# Reading a Helical Interface: A Minibinder for a DUF5082 Protein

An aspartate stands out at this site, a negative charge set beside a leucine and an isoleucine on the face of a helix. It belongs to our target, a DUF5082 domain-containing protein from Shouchella. What should a binder offer such a mixed surface?

The target sequence: MSDLQSVIQSMREVQQRLDNSSKTIFGLAKAKAESEKAYKIALRQEILTLKAAGHPATLILELAKGNEKIASLRLDRDIARETYKAGLDAMNNLRTEASLLQSILRWQNDMGS

The starting minibinder: DDDDDDEEEAKLFLKLLPPVFFILADELEAKGESADVKALLAILKKMFVVKLKRGLDEGVKLIEKVLKDAGVDDDKKEIVKDMVKKMKKKLKKQ

Predicted starting complex, target first:
Amino acid sequence: MSDLQSVIQSMREVQQRLDNSSKTIFGLAKAKAESEKAYKIALRQEILTLKAAGHPATLILELAKGNEKIASLRLDRDIARETYKAGLDAMNNLRTEASLLQSILRWQNDMGS
Amino acid sequence: DDDDDDEEEAKLFLKLLPPVFFILADELEAKGESADVKALLAILKKMFVVKLKRGLDEGVKLIEKVLKDAGVDDDKKEIVKDMVKKMKKKLKKQ
């Protein structure tokens, strides 16, 4: 395989990975938003329940966060958020690799005609 | 009394999960399957829950078993093993 054909194949692979990553990142963004919404709604409802039951205001947040359902939703949010952040970082790394390959390809075309 | 140690362990374990997500997503796409983001996040959650209920070593064993059952390349498994080693070293220094 020529050096030019090897660079072109590497660019195709990076471009395909960028396309797949974009779809996955979009799904992660949705999961992040949905899990944040679900957690915030459930936490507010639990806070109101504890307040109505007469628990001290200084303890209500700690008690709500200790609820198993609330803790489970908080975990969903944390996992989705961290995975989304990691996906954005990975996509930026792929964009940097694509930019480097494009620069190599332009240089080889200019020199290897 | 040991809440700070448990929180640090949980934070470090949480940081293992995103790489596992993408390794599994890539493996599914290599097999011609579409990556189901919600299903993969649910698998990650099971790993964390096992860590919470049965301890760090059992959570790590589940990660390794899932990667093995998925047929993940040895290079990617080694990356995860290296991350686990670094996590354990950081926890020992406390």
């Amino acid at each position: 395989m020529s050096d030019l054909q090897s660079v072109i194949q590497s660019m195709r692979e990076v471009q395909q990975r960028l396309d797949n990553s974009s779809k996955t990142i979009f799904g992660l963004a949705k999961a992040k938003a949905e899990s944040e919404k679900a957690y915030k709604i459930a936490l507010r409802q639990e806070i109101l329940t504890l307040k109505a039951a007469g628990h001290p205001a200084t303890l209500i947040l700690e008690l709500a966060k200790g609820n198993e359902k609330i803790a489970s939703l908080r975990l969903d949010r944390d996992i989705a958020r961290e995975t989304y952040k990691a996906g954005l970082d990975a996509m930026n790394n792929l964009r940097t690799e694509a930019s480097l390959l494009q620069s190599i390809l332009r240089w080889q075309n200019d020199m290897g005609s | 009394d040991d809440d700070d140690d448990d929180e640090e362990e949980a934070k470090l374990f949480l940081k293992l999960l995103p790489p596992v997500f993408f390794i599994l997503a890539d493996e599914l796409e290599a097999k011609g399957e579409s990556a189901d983001v919600k299903a993969l996040l649910a698998i990650l959650k099971k790993m964390f829950v096992v860590k919470l209920k049965r301890g760090l070593d059992e959570g790590v064993k589940l990660i390794e078993k899932v990667l093995k059952d998925a047929g993940v390349d040895d290079d990617k498994k080694e990356i995860v093993k290296d991350m686990v080693k670094k996590m354990k070293k950081k926890l020992k220094k406390q």

All structures and binding outcomes here come from computation, and none from measurement. Each round makes replacements in the binder and is compared with the working design, the best so far.

## Round 1: E29Y+K45Y

What happens if tyrosines replace E29 in the binder's first helix and K45 in its second?

Prediction: The variant is expected to be a far weaker binder. E29 hydrogen-bonds to the target's N20. K45 lies against target L75 and I79, hydrogen-bonds to S72 and forms a salt bridge with that aspartate, D76. The variant has no reliable pose, so lost charge pairing is only a plausible cause.

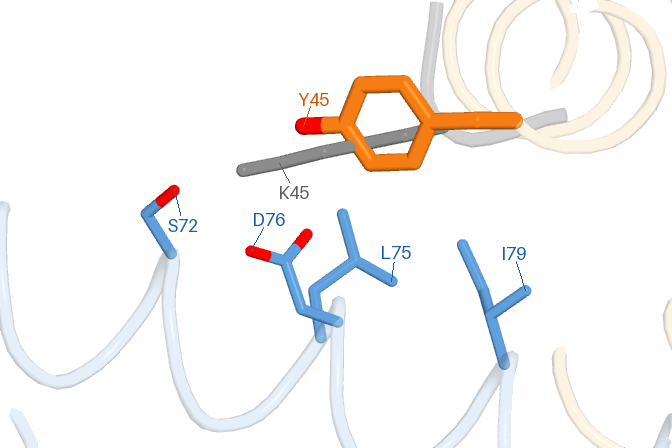
K45Y, with the old side chain in gray, the new one in orange and target S72, L75, D76 and I79 in blue. In every panel, a dashed line is a polar contact in that particular model; a bond that most other predictions lack is treated as absent in the text.

## Round 2: K15E+K45F

Suppose we reverse the charge at first-helix position 15 and put phenylalanine at 45?

Prediction: These replacements are predicted to destabilize the complex severely. The binder cannot be placed with confidence, but neither new side chain can keep the original salt bridges, from K15 to target E82 and from K45 to target D76.

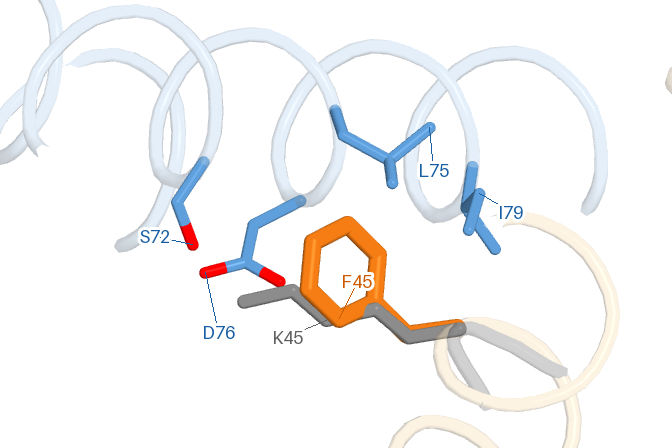
K45F overlaid on the earlier pose, near target S72, L75, D76 and I79.

## Round 3: L14R+E29D

How does the first helix fare with arginine at 14 and a shorter acid at 29?

Prediction: We expect a much weaker binder. L14 rests against target D78, I79 and E82. Arginine might seem suited to those acids, yet it may cover I79 poorly, while aspartate may fall short of the target's N20. No dependable pose emerges to test either idea.

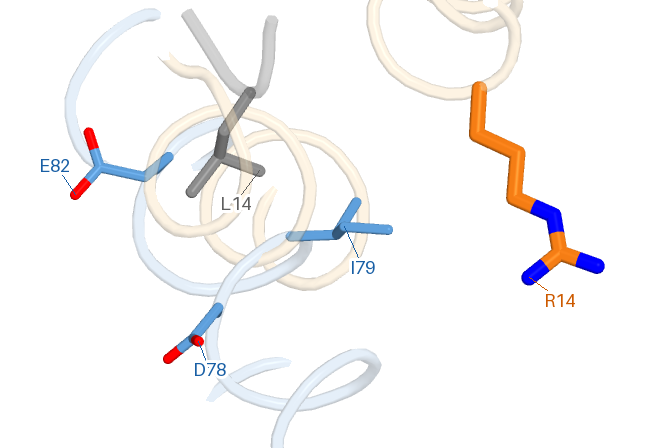
L14R laid onto the earlier pose, beside target D78, I79 and E82.

## Round 4: F22T+K45T

What do you expect from threonine at both 22 and 45?

Prediction: The pair is predicted to destabilize the complex greatly. F22, in the first helix, spreads over target L28, T83, A86 and G87. Threonine offers less surface there and, at 45, lacks lysine's reach and charge. Either could matter, though the variant's placement is uncertain.

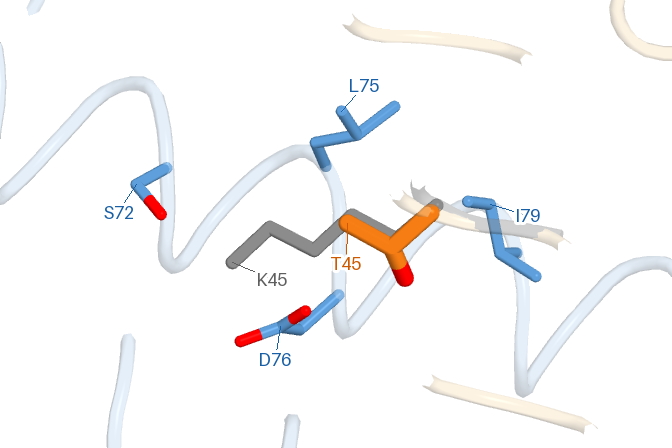
K45T superimposed on the earlier pose, with target S72, L75, D76 and I79.

## Round 5: A10R+P19Q

What if the first helix takes arginine at 10 and glutamine at 19?

Prediction: This design is expected to be a stronger binder. Neither original residue holds a steady contact. R10 now forms a salt bridge with target D78, despite the like charge of target R74 nearby, while L14 loses touch with target E82. Q19 makes no lasting contact, but removing proline may steady the helix. Either replacement could be responsible, and both enter the working design.

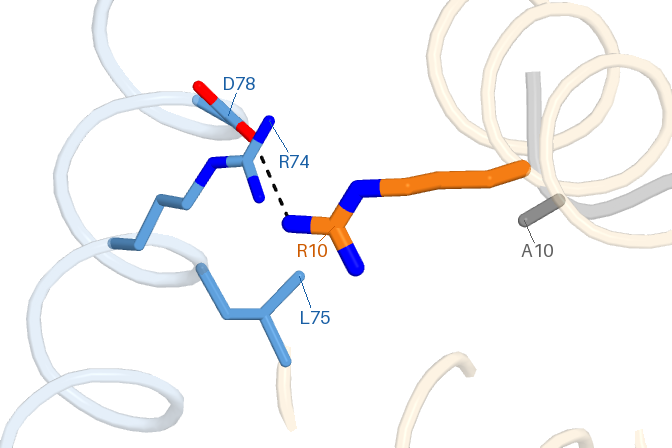
A10R beside target R74, L75 and D78.

## Round 6: K38N+A70Y

What follows from asparagine at 38 in the second helix and tyrosine at 70 in the third?

Prediction: Expected binding is about the same. K38 only grazes target E34, N38 only brushes target A31, and position 70 has no steady contact either way, so little seems to be at stake. The working design stays.

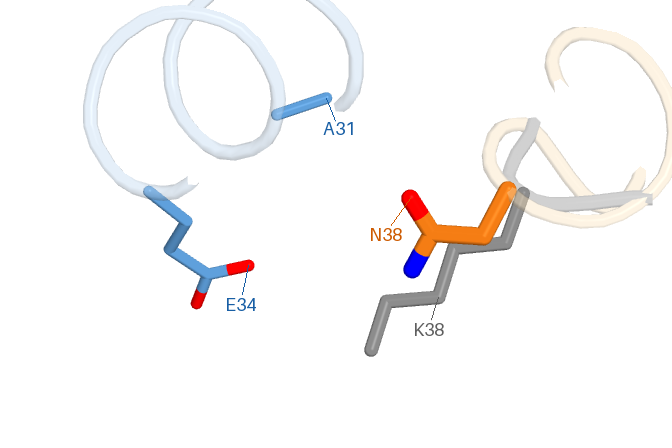
K38N near target A31 and E34.

## Round 7: V37I+K45M

How about isoleucine at 37 and methionine at 45, both in the second helix?

Prediction: A far weaker binder is expected. I37 keeps valine's contacts with target G27 and L28 and adds T24. M45 still lies along target L75 and I79, but loses the hydrogen bond to S72 and the salt bridge to D76. This suggests that packing alone cannot stand in for lysine's charged tip.

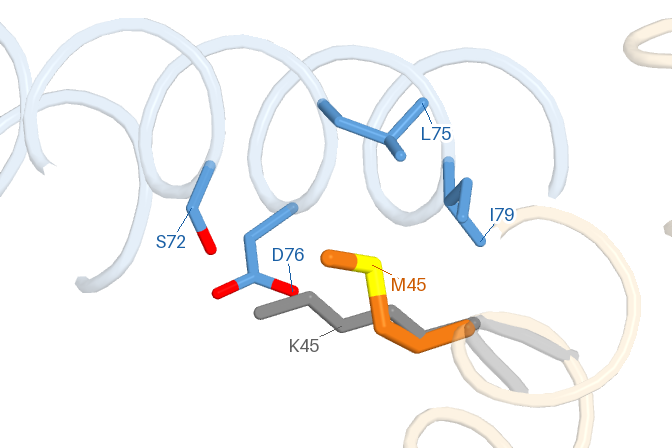
K45M among target S72, L75, D76 and I79.

## Round 8: R10K+L41K

What do lysines at 10 and 41 do?

Prediction: They are predicted to destabilize the complex sharply. L41, in the second helix, nestles against target L28, A80 and T83, where burying a charge is probably costly. K10 could in principle still pair with target D78, but without a trustworthy pose we cannot divide the blame.

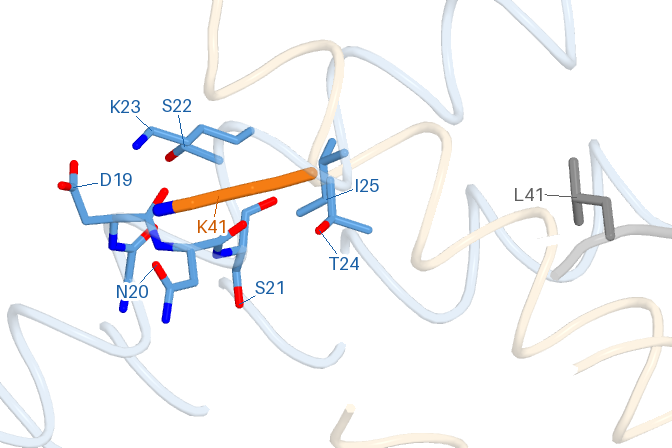
L41K laid onto the earlier pose, with target residues L18 through I25 drawn.

## Round 9: L14F+V37A

Suppose we enlarge the side chain at 14 and shrink the one at 37?

Prediction: The result is expected to be a much weaker binder. Phenylalanine may crowd target D78 and I79, where leucine fits, and alanine may leave a gap over target G27 and L28. Both are guesses, since the binding geometry is unresolved.

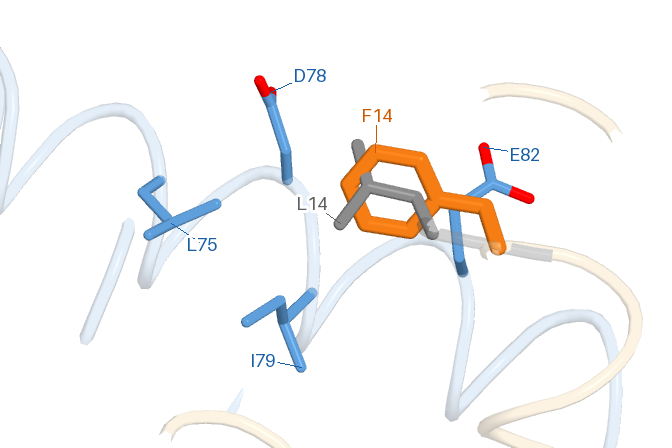
L14F with target L75, D78, I79 and E82.

## Round 10: E29R+V37P

Where do arginine at 29 and proline at 37 leave us?

Prediction: The complex is predicted to be about as stable as before. R29 still touches target N20 but hydrogen-bonds to T24 instead. P37 keeps target G27 and loses L28, while the binder's L41 picks up target I79. Gains and losses may cancel, and neither replacement is kept.

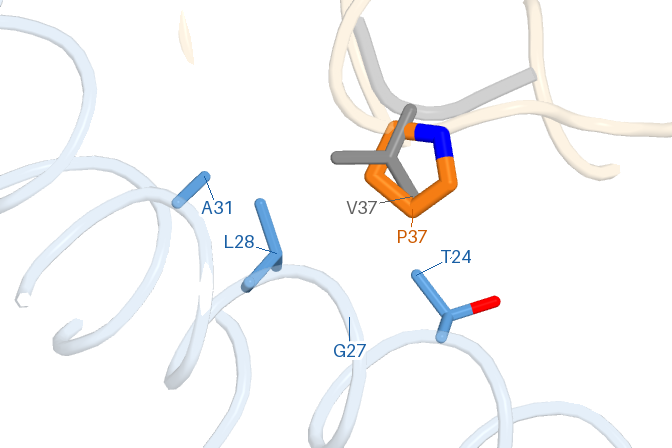
V37P beside target T24, G27, L28 and A31.

## Round 11: R10M+F48K

What if we remove a positive charge at 10 and add one at 48, in the second helix?

Prediction: Together they are predicted to destabilize the complex badly. Methionine cannot keep R10's salt bridge to target D78, and lysine is probably a poorer partner than F48 for the target's nonpolar L75. No convincing pose shows which matters more.

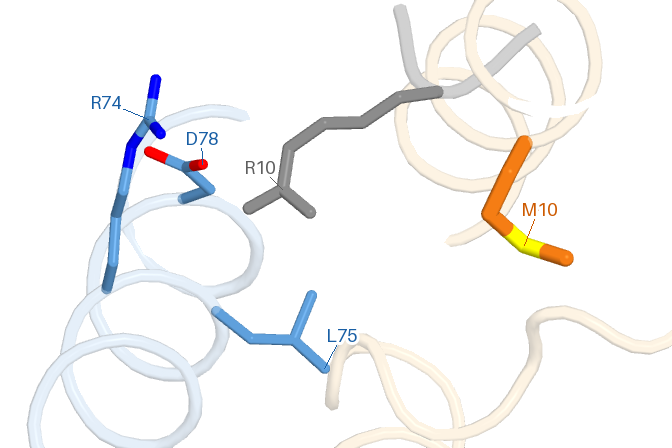
R10M overlaid on the earlier pose, near target R74, L75 and D78.

## Round 12: F22W+K45E

How does the complex respond to tryptophan at 22 and glutamate at 45?

Prediction: This variant is expected to be a far weaker binder. W22 reaches target T24 and I25 and hydrogen-bonds to the backbone of T83, but E45 puts a negative charge next to target D76. The binder shifts, separating its P18 from target A86 and its L41 from target T83. Repulsion is a likely cause, and tryptophan's bulk may contribute.

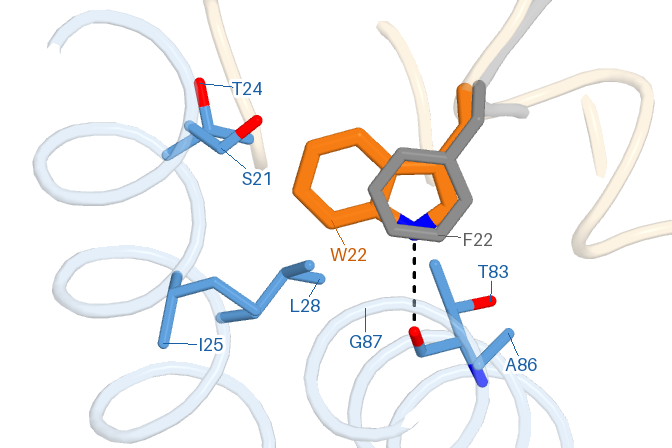
F22W amid target S21, T24, I25, L28, T83, A86 and G87.

## Round 13: L41M+K45Y

And if methionine at 41 accompanies tyrosine at 45?

Prediction: The combination is predicted to destabilize the complex strongly. Y45 preserves lysine's packing and the hydrogen bond to target S72, but not the salt bridge. M41 trades target L28 for I79, F48 also gains target I79, and F22 loses target T83. With so much packing retained, the missing charge is a natural suspect, although M41 may share the blame.

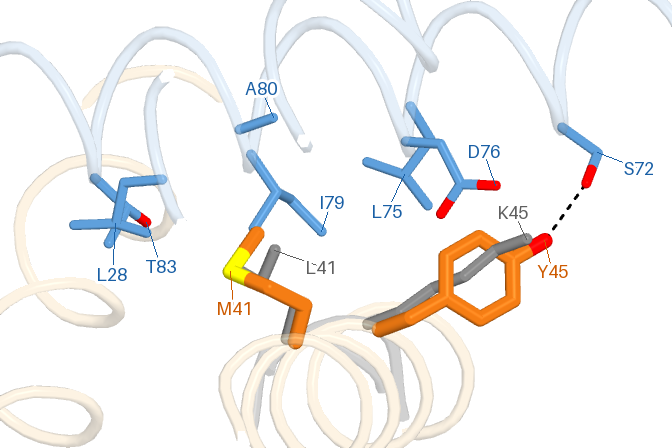
L41M+K45Y with target L28, S72, L75, D76, I79, A80 and T83.

## Round 14: E7Y+F22M

What comes of tyrosine at 7, in the opening loop, with methionine at 22?

Prediction: We expect a binder of similar strength. E7 only skims target R74, and Y7 finds no steady partner. M22 keeps target A86 and G87 but releases L28 and T83, and the binder's L17 leaves target I79. The ring at 22 appears dispensable, but the working design is unchanged.

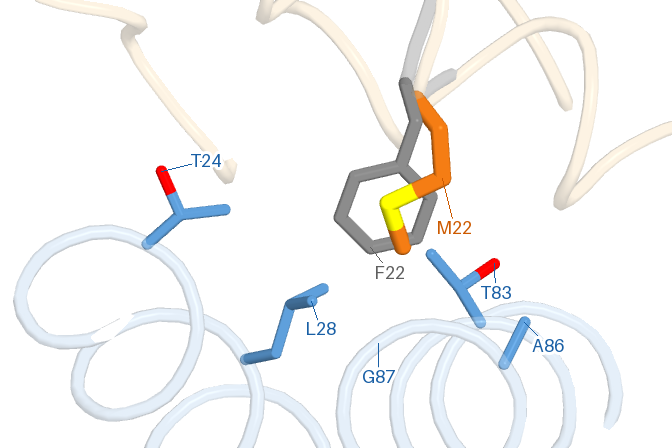
F22M near target T24, L28, T83, A86 and G87.

## Round 15: F22L+E29H

What about leucine at 22 and histidine at 29?

Prediction: The pair is predicted to stabilize the complex. Of phenylalanine's target partners, L22 retains only A86. H29 touches target N20 without the earlier hydrogen bond, and L17 loses target I79. These sparser contacts do not explain the gain, and neither replacement can be credited alone. Both join the working design.

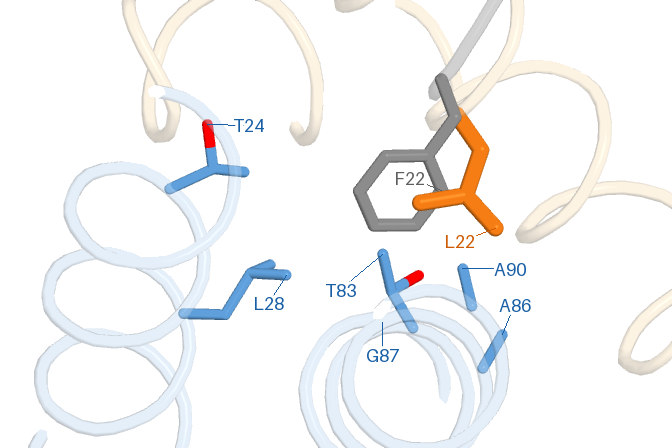
F22L with target T24, L28, T83, A86, G87 and A90.

## Round 16: D6K+F48H

What happens with lysine at loop position 6 and histidine at 48?

Prediction: A much weaker binder is expected. D6, though close to the target's acidic D78, forms a salt bridge with target R74 that lysine cannot make. Histidine offers target L75 a smaller, more polar ring than phenylalanine. Either loss could count, but the pose is too uncertain to say.

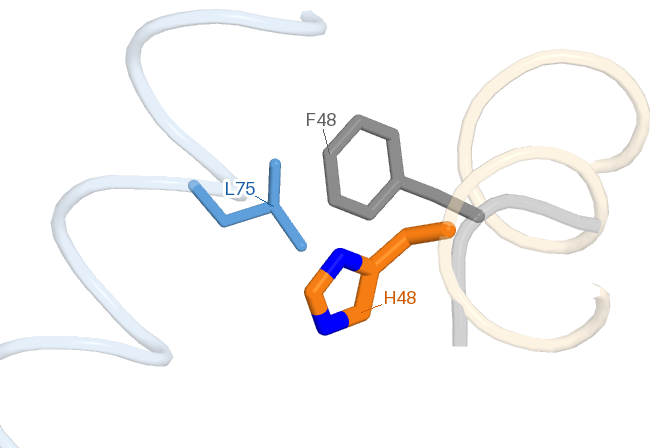
F48H beside target L75.

## What does this target want?

The best design overall comes from round 15 and carries A10R+P19Q+F22L+E29H: DDDDDDEEERKLFLKLLPQVFLILADELHAKGESADVKALLAILKKMFVVKLKRGLDEGVKLIEKVLKDAGVDDDKKEIVKDMVKKMKKKLKKQ

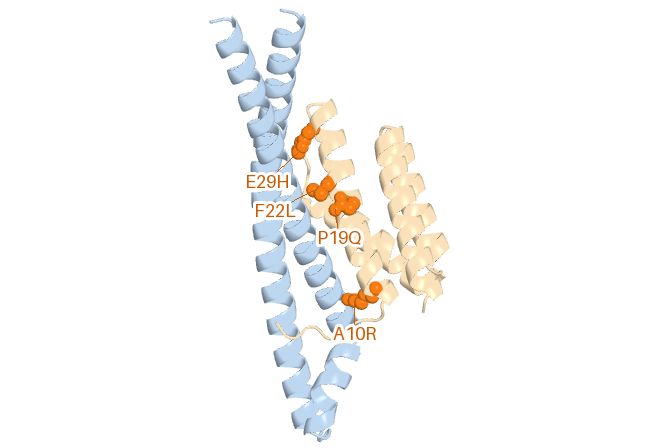
The final complex, with the target in pale blue, the binder in pale orange and side chains that differ from the start as orange spheres.

The predictions favor lysine at binder position 45, where its hydrocarbon stem covers target L75 and I79 and its tip meets S72 and D76. Every variant without it is expected to bind far more weakly, although each also carries another replacement.

Around it, they favor nonpolar side chains: leucines at binder positions 14 and 41 and phenylalanine at 48, alongside the untested P18, F21 and L44. At the edge, they favor complementary charges, with binder D6 facing target R74 and binder R10, introduced together with Q19, facing target D78.

Binder positions 22, 29 and 37 allow more variety, with leucine at 22 and histidine at 29 in the best design. As far as paired replacements can show, the predictions argue against a neutral or acidic residue at 45, against charged or polar side chains at 41 and 48, and against extra bulk or charge at 14.